Designing a minibinder for a family 20 glycosylhydrolase

The target is a family 20 glycosylhydrolase from Histomonas meleagridis, possibly a single domain of it.

Target sequence: MLGWKTGETTPEWDKKKWDISSAVKSNGTYEITFKYTHGKHRLDMKDVKITCDGKTQGKDKHEGTAGFHHINNVYRITVDKYKEPVMLKAKLRSDGGNDSNGNILIRKV

Starting binder sequence: LTVIIDANGDAELVSSEEDRSSDYYRRARRALRRLARSGEYEEFLRRNGLNARRDDDGDLYLSYRDARRLIRLLLQ

The two are predicted to dock like this:
């Protein structure tokens, strides 16, 4: 399951990377949702991007929060030079501690 | 599947969820961390004909083929 779990994040910003080649198979616009499921500490995200063969596709500059309140936790990124490996990258932190859990949902829109 | 070396010199194996739970990839990640800590990562890649490429974030990464070759070399 693509996502984050307790112990994987801290209150400090840290770069996280996921291989999303199974979810991205072609050019197109993809909706990425950081869906919080449970925990004591909200997730903050920034610098969310997709790369294809090392080339940045879309770069969404907004910051977001997932937790009790979701604020800008949905990103739309256009892939126009599809090539594997397809990576999702983001800077994440869990405000107040390390107890943050959720799923990253990716769909082509 | 790839292997990434970030700007801080930290190397990681980035794979699908299924691969993350396998004993094979668990052993590969441990071996990769040992190689990175040795400070000889670039020389090892060079000696074995493995080509690291630079992505737009400045991270070094290996193609799928070279990442698989690296894992095989580390676990032989």
């Amino acid at each position: 399951m693509l996502g984050w779990k307790t112990g994987e994040t801290t209150p400090e910003w840290d770069k996280k990377k996921w291989d999303i080649s199974s979810a991205v198979k072609s050019n197109g616009t993809y909706e990425i949702t950081f869906k919080y499921t449970h925990g004591k500490h909200r997730l903050d995200m920034k610098d969310v991007k997709i790369t294809c063969d090392g080339k940045t596709q879309g770069k969404d500059k907004h910051e977001g929060t997932a937790g009790f309140h979701h604020i800008n936790n949905v990103y739309r990124i256009t892939v126009d030079k599809y090539k594997e490996p397809v990576m999702l990258k983001a800077k994440l932190r869990s405000d107040g501690g390390n107890d943050s859990n959720g799923n990253i949902l990716i769909r082509k829109v | 599947l790839t292997v990434i070396i970030d700007a801080n010199g930290d190397a990681e194996l980035v794979s699908s969820e299924e691969d993350r739970s396998s004993d094979y990839y668990r052993r590969a990640r441990r071996a990769l961390r040992r190689l990175a800590r040795s400070g000889e990562y670039e020389e090892f890649l060079r000696r074995n004909g493995l080509n690291a490429r630079r992505d737009d974030d400045g991270d070094l990464y290996l193609s799928y083929r070279d990442a698989r070759r690296l894992i095989r070399l580390l676990l032989q």

All structures and binding effects here are computational predictions, not experimental measurements.

1. What happens when the starting binder receives T2V and D59E? The pair is computed to be favorable, and the variant becomes the parent sequence, the best design so far, on which further mutations are made. On the binder's first strand, T2 rested against target M87, and valine reaches P85 as well, a plausible fit for a nonpolar side chain. On the fourth strand, the longer E59 keeps a salt bridge to target K15 and exchanges K89 for K17. Binder S63 also settles against target P85, and binder Y64 gains hydrogen bonds to S21 and E84. Neither mutation can be credited alone.

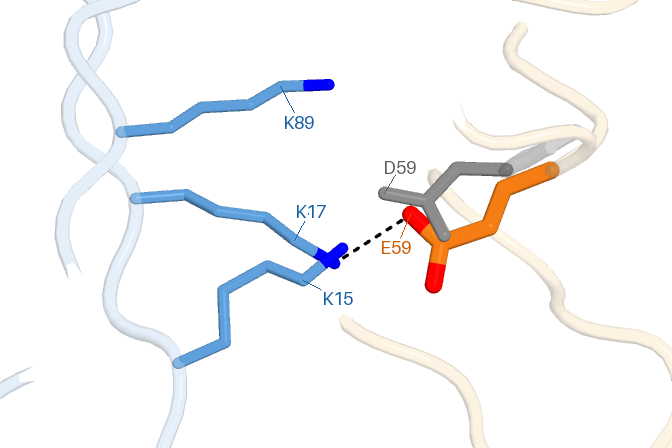
Binder mutation D59E with target K15, K17 and K89, with the old side chain in gray, the new one in orange and target residues in blue, as in all the close-ups. These views use one predicted model apiece and draw its polar contacts as dashes; the text follows the consensus of the predictions, so the two can differ.

2. What do L1F and D56T do in the binder's loops? They are computed to be strongly unfavorable, leaving no reliable placement on the target. L1 only grazed target D19. Binder D56 did much more, making a backbone hydrogen bond with target G54, lying against K55, and bonding to the backbone and side chain of target T56. Disturbing that network is a plausible cause, although the bulkier phenylalanine may contribute.

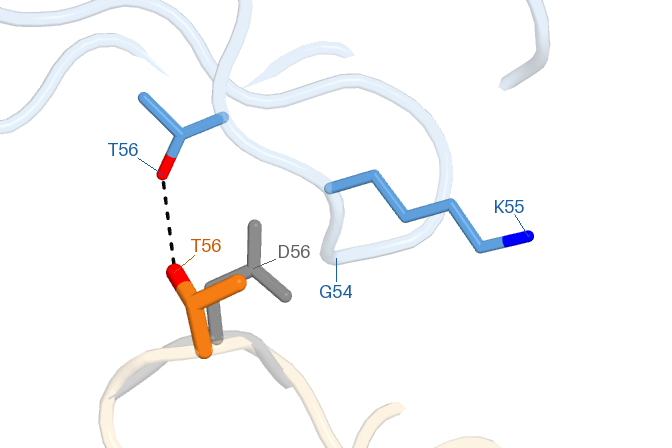
Binder mutation D56T with target G54, K55 and T56.

3. How does the binder respond to D57P with S63T? This trial is also computed to be very unfavorable, and the model cannot place the binder with confidence. Binder D57 sat in a loop, forming salt bridges with target K15, K49 and K89, while S63 touched P85. Proline removes the charge and restricts the backbone, either of which could upset a loop facing lysines. The effect of the added branch at position 63 cannot be separated out.

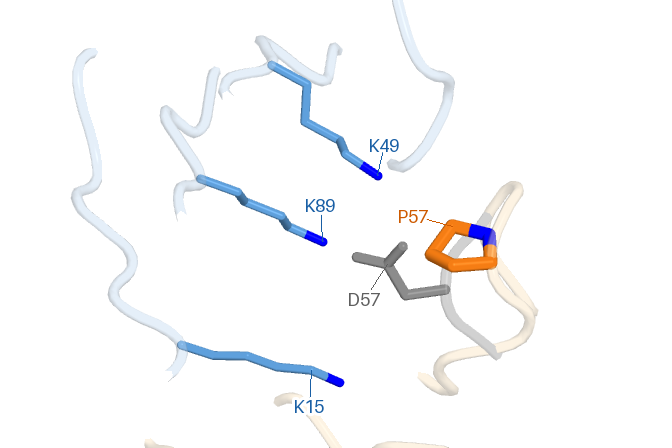
Binder mutation D57P with target K15, K49 and K89.

4. What follows from combining E12D and Y61M? The computed effect is unfavorable, so the parent sequence stays. On the binder's second strand, E12 formed a salt bridge with target K17, which the shorter aspartate apparently cannot reach. On the fourth strand, methionine keeps the contacts of Y61 with target G54 and P85 but loses those with D53, including the hydrogen bonds. Binder E59 also shifts from K15 to K89, and S63 leaves P85. Side-chain reach and shape may both matter here.

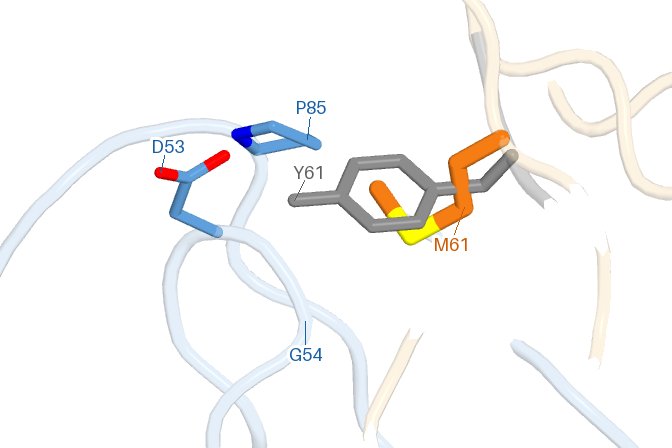
Binder mutation Y61M with target D53, G54 and P85.

5. What about a pair of larger side chains, I4F and F44W? Together they are computed to be favorable, and both enter the parent sequence. On the binder's first strand, I4 lay against target K17, and phenylalanine extends to M87 too. A broad ring may suit the surface formed by a methionine and a lysine's hydrocarbon stem. Position 44, in the third helix, has no lasting target contact before or after, though an indirect contribution is possible. Binder E59 gains a salt bridge to target K89, while Y64 loses its bond to E84.

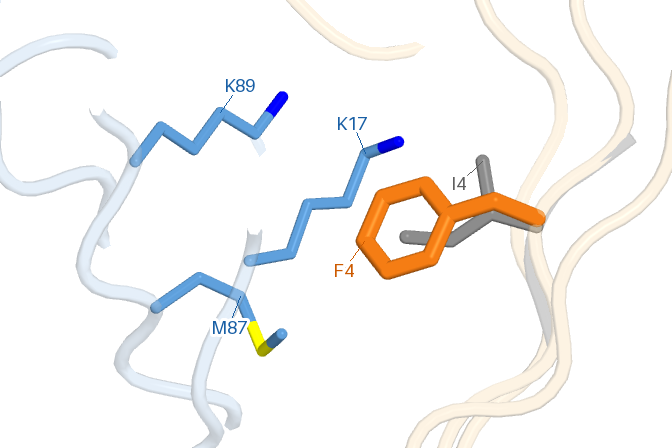
Binder mutation I4F with target K17, M87 and K89.

6. Where do D55K and D56A take the design? The outcome is computed to be strongly unfavorable, with no dependable bound arrangement. Binder D55, on the third strand, touched target G54 and paired with K89, so a lysine there would bring like charges together. Alanine at binder position 56 removes the carboxylate that paired with target K55 and bonded to T56. Both mutations make the binder less negative beside target lysines, which probably explains the loss.

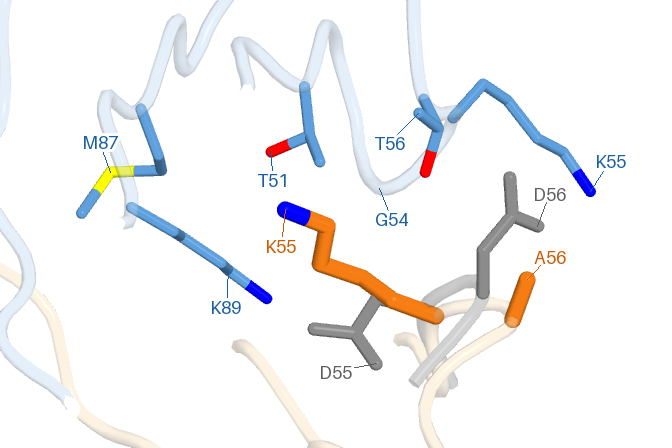
Binder mutations D56A and D55K, laid onto the earlier design's pose, with target T51, G54, K55, T56, M87 and K89.

7. How do D19L and S63A fare in the binder? This pair is computed to be favorable and is carried forward. Binder position 19, in the first helix, makes no persistent target contact as either residue. At position 63, alanine touches target P85 just as serine did. A methyl group may suit the proline ring better than a hydroxyl, and leucine generally favors helices more than aspartate does, but the contacts themselves do not explain the gain.

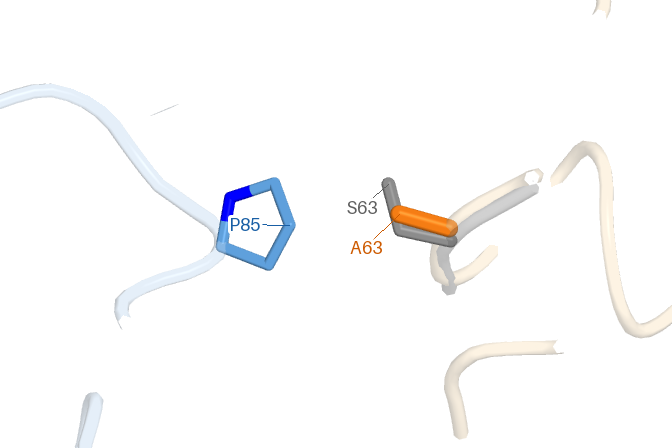
Binder mutation S63A with target P85.

8. What is the effect of D57Q alongside Y64V? It is computed to be very unfavorable. Glutamine at binder position 57 hydrogen-bonds to target T56 and K89, but gives up the salt bridges to K49 and K89. Binder Y64, also in a loop, bonded to target D19 and S21 and leaned on P85, and valine keeps none of this. Binder D56 loses its salt bridge to target K55 as well. Neutral hydrogen bonds seem insufficient to offset the combined loss of charge pairing and tyrosine.

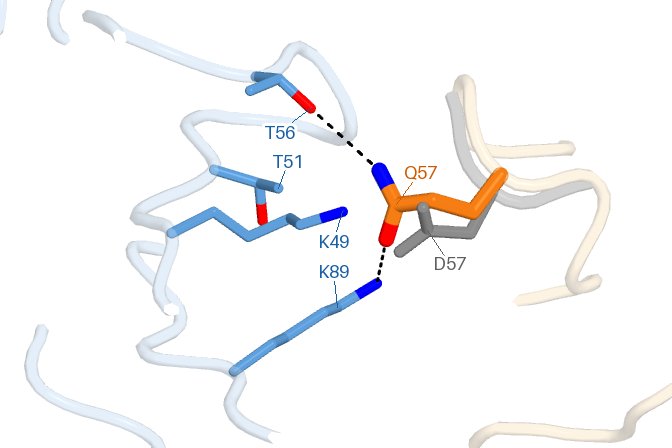
Binder mutation D57Q with target K49, T51, T56 and K89.

9. What comes of pairing N51D with Y64S? The combination is computed to be unfavorable, and the parent sequence is retained. Binder loop position 51 does not engage the target as either residue. Serine at 64 has a hydroxyl, as tyrosine does, yet loses the contacts with target D19, S21 and P85. This suggests that the ring is needed both to cover the proline and to hold the hydroxyl far enough out, although N51D could have an indirect effect.

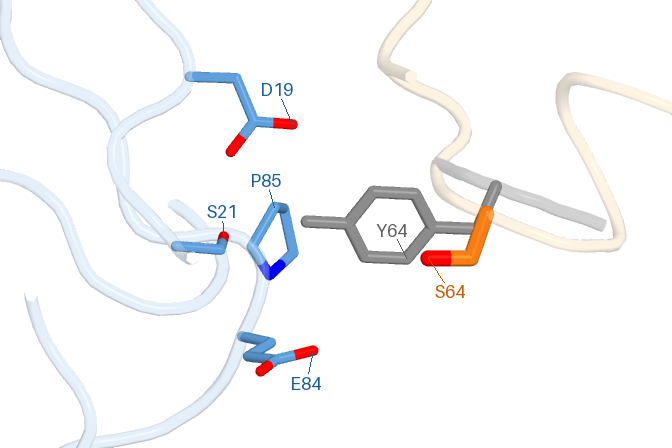
Binder mutation Y64S with target D19, S21, E84 and P85.

10. How does the design take E12N and E59I? These mutations are computed to be highly unfavorable. Binder N12 offers target K17 a hydrogen bond in place of a salt bridge. Binder E59 had paired with target K15, K17 and K89, whereas isoleucine finds no steady partner. Binder Y64 also swaps its bond to target D19 for one to E84. The likely lesson is that this lysine-rich face prefers acidic partners, though the cost cannot be divided between the two positions.

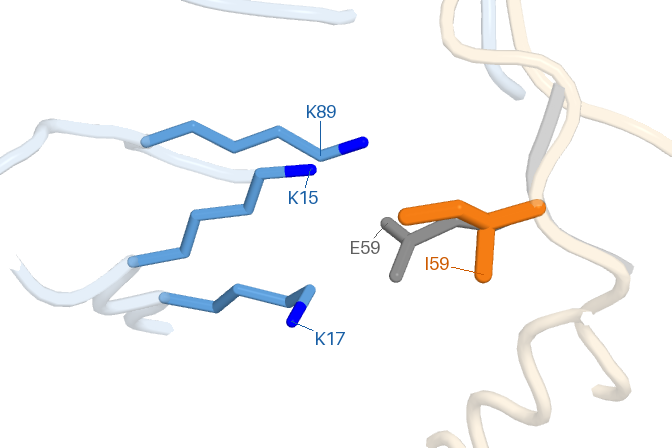
Binder mutation E59I with target K15, K17 and K89.

11. What if the binder carries the aliphatic pair D57L and Y61I? The result is computed to be strongly unfavorable. Leucine only brushes target K49, T56 and K89, with no charge for salt bridges. Isoleucine makes only faint contact with target G54, where tyrosine spread across D53, G54 and P85 and supplied hydrogen bonds. Binder D56 again loses its salt bridge to target K55. Hydrophobicity alone appears to be a poor replacement for the charge and flat ring removed together here.

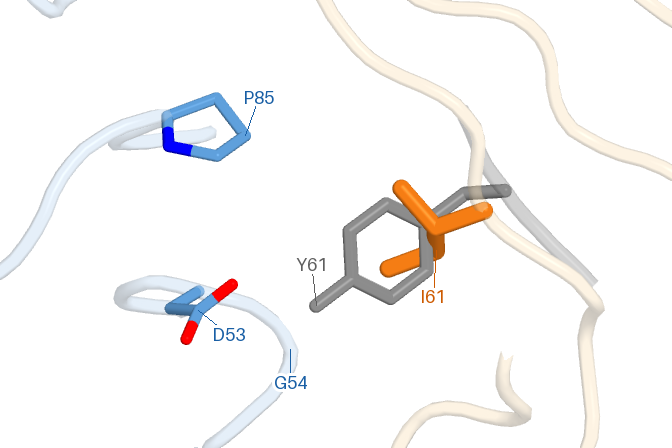
Binder mutation Y61I with target D53, G54 and P85.

12. What do V2K and D57W bring? Their computed effect is very unfavorable, and the binder's position becomes uncertain. V2K puts a charge where valine met the nonpolar target residues P85 and M87. D57W puts a large neutral ring where aspartate paired with target K49 and K89. Proline, glutamine, leucine and tryptophan at 57 have now each appeared in a much poorer design. That points to a need for the acid, although each came with a second mutation.

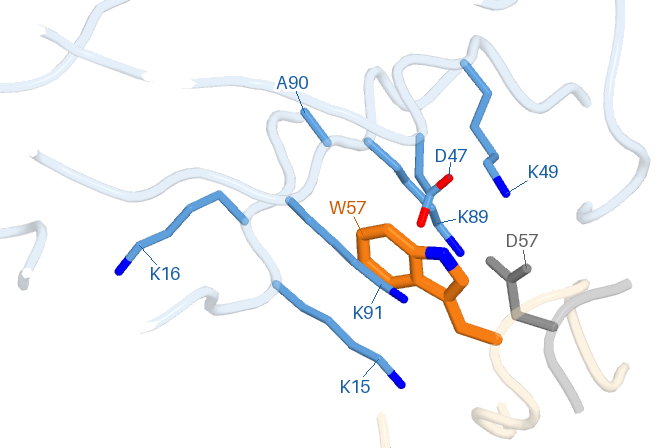
Binder mutation D57W with target K15, K16, D47, K49, K89, A90 and K91.

13. What does D10N do on its own? It is computed to be about neutral and is not adopted. Binder position 10, on the second strand, makes no sustained target contact as either residue. Binder E59 loses its salt bridge to target K15 without evident cost. An acid's value therefore seems to depend on its location, and that particular bridge looks dispensable.

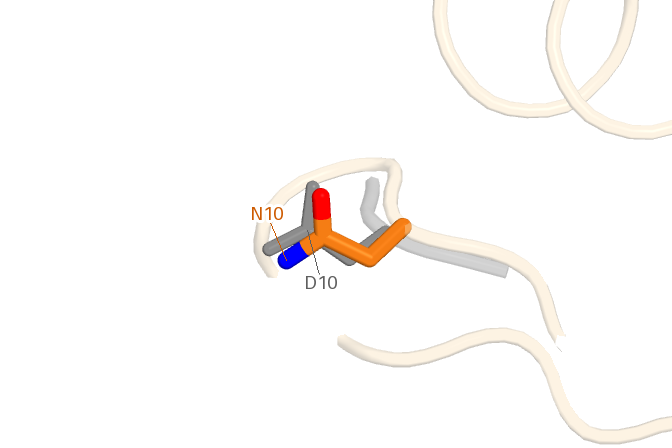
Binder mutation D10N, with no target residue close enough to be drawn.

14. How do R53F and Y61F compare with the parent sequence? The pair is computed to be essentially neutral, so nothing is carried forward. Binder R53, on the third strand, paired with target D53 but also sat near the like charge of K83, and phenylalanine loses both interactions. F61 gives up the tyrosine's hydrogen bonds but still covers target D53, G54 and P85. Set beside the methionine and isoleucine variants, this suggests that the ring matters more than the hydroxyl, unless R53F is masking a cost.

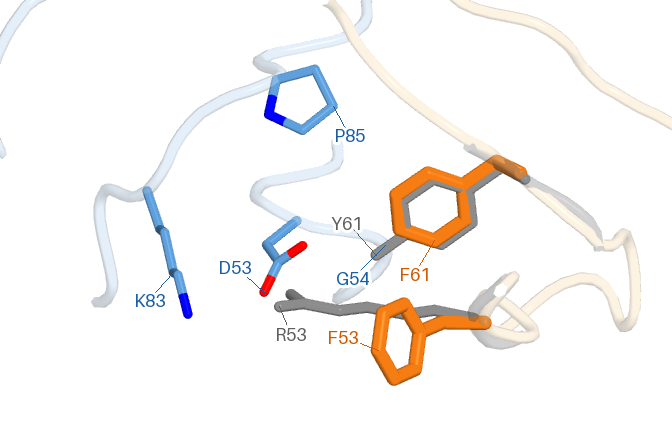
Binder mutations Y61F and R53F with target D53, G54, K83 and P85.

15. What happens with F4I and V14P? This trial is computed to be strongly unfavorable. Returning binder position 4 to isoleucine keeps the contact with target K17 but drops M87. Proline at 14 touches target K17, W18 and M87 just as valine did, so its contacts reveal little. However, proline lacks a backbone NH and may distort the binder's second strand. Binder Y64 also loses its bond to target D19. The smaller side chain and the backbone constraint could both contribute.

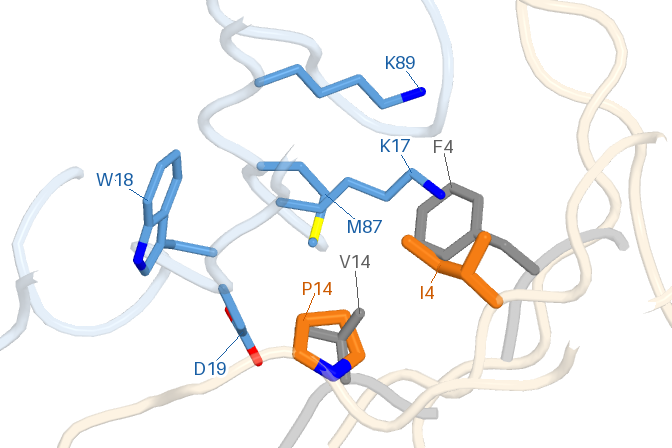
Binder mutations V14P and F4I with target K17, W18, D19, M87 and K89.

16. And if F4E is combined with D56T? The computed outcome is very unfavorable. Binder E4 gains salt bridges to target K17 and K89 but loses M87. Threonine at binder position 56 keeps the backbone bond to target G54 and a hydrogen bond to target T56, but loses the salt bridge to K55 and the bond to the T56 backbone. Binder Y64 trades its bonds to target D19 and S21 for E84. New salt bridges do not guarantee a gain, perhaps because position 4 serves better as nonpolar cover.

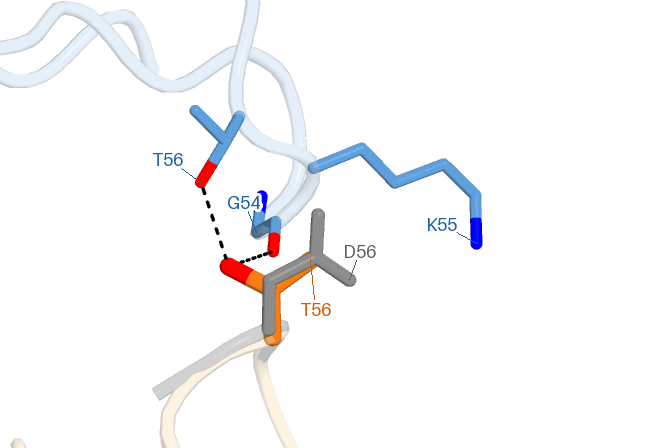
Binder mutation D56T with target G54, K55 and T56.

17. What does R53N alone change? Its effect is computed to be roughly neutral, and the parent sequence keeps arginine. Asparagine only skims target D53, giving up both the salt bridge and the closeness to the positive K83. As with phenylalanine here, the lost attraction and the relieved repulsion may cancel, or both may simply be weak.

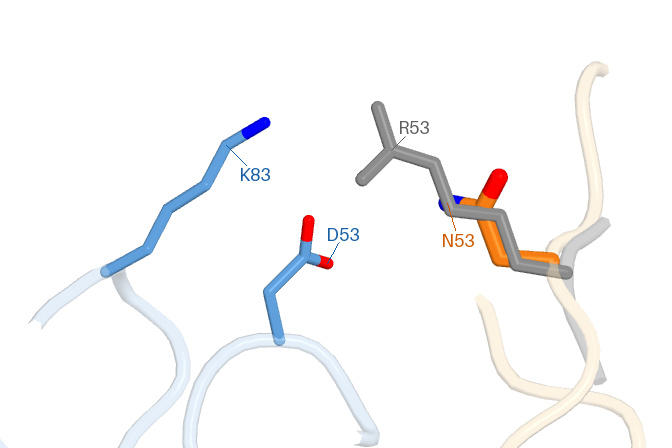
Binder mutation R53N with target D53 and K83.

18. What about L1M at the binder's N-terminus? This single mutation is computed to be favorable and joins the parent sequence. Neither leucine nor methionine holds a steady contact with the target here. Elsewhere, E17 in the binder's first helix gains a salt bridge to target K5. A small shift in the binder's seating could be responsible, but no direct contact explains the gain.

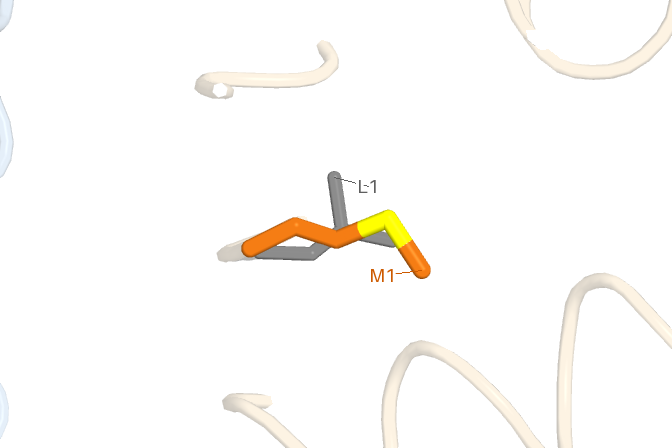
Binder mutation L1M, with no target residue close enough to be drawn.

19. How do E17L and D55N affect the binder? Together they are computed to be unfavorable and are not kept. Leucine at binder position 17 loses the salt bridge to target K5. Binder N55 still lies against target G54 but no longer pairs with K89. Since asparagine nearly matches aspartate in shape, lost charge is a reasonable explanation, though either position could be responsible.

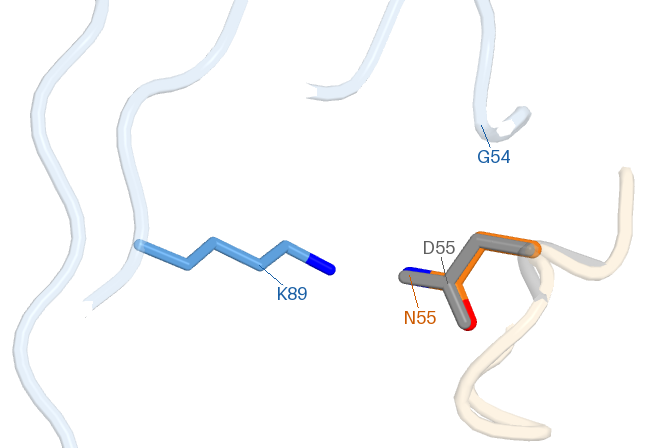
Binder mutation D55N with target G54 and K89.

The best design comes from trial 18 and carries L1M, T2V, I4F, D19L, F44W, D59E and S63A. It is computed to be far more favorable than the start, and its interface is predicted with confidence.

Final binder sequence: MVVFIDANGDAELVSSEELRSSDYYRRARRALRRLARSGEYEEWLRRNGLNARRDDDGELYLAYRDARRLIRLLLQ

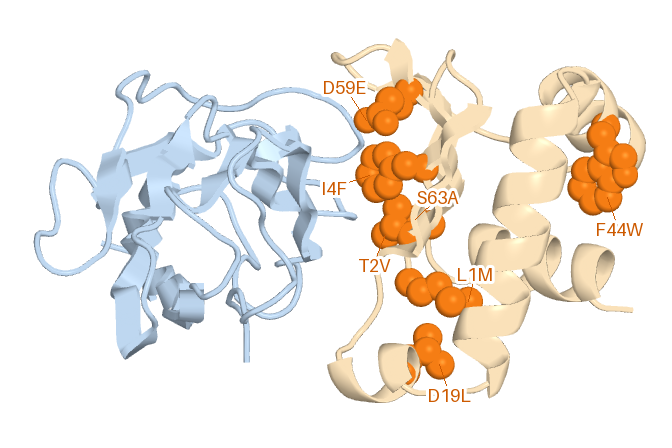
The whole final complex, with the target in pale blue, the binder in pale orange and side chains that differ from the start as orange spheres.

What does this target want from a binder? The predictions favor acids facing its lysines: binder D55 with K89, D57 with K49 and K89, E12 and E59 with K17, and E17 with K5. They also favor aspartate at binder position 56, bonded into the target's loop from G54 to T56. Binder R20 pairs with target E8 but was never varied.

Alongside these charges, the predictions favor nonpolar cover for target P85, M87, W18 and the stem of K17, supplied by binder V2, F4, V14 and the small A63. Binder position 61 appears to need an aromatic ring over target G54 and P85, and position 64 a tyrosine that reaches D19 and S21. Binder positions 10 and 53 seem tolerant, while M1, L19 and W44 belong to the best design without a clear role in contact.

The predictions argue against neutralizing or reversing the interface acids, shortening E12, adding charge at binder positions 2 or 4, removing the rings at 61 or 64, and placing proline at 14 or 57. Most of these preferences are inferred from paired mutations, so the overall pattern is firmer than the case for any one residue.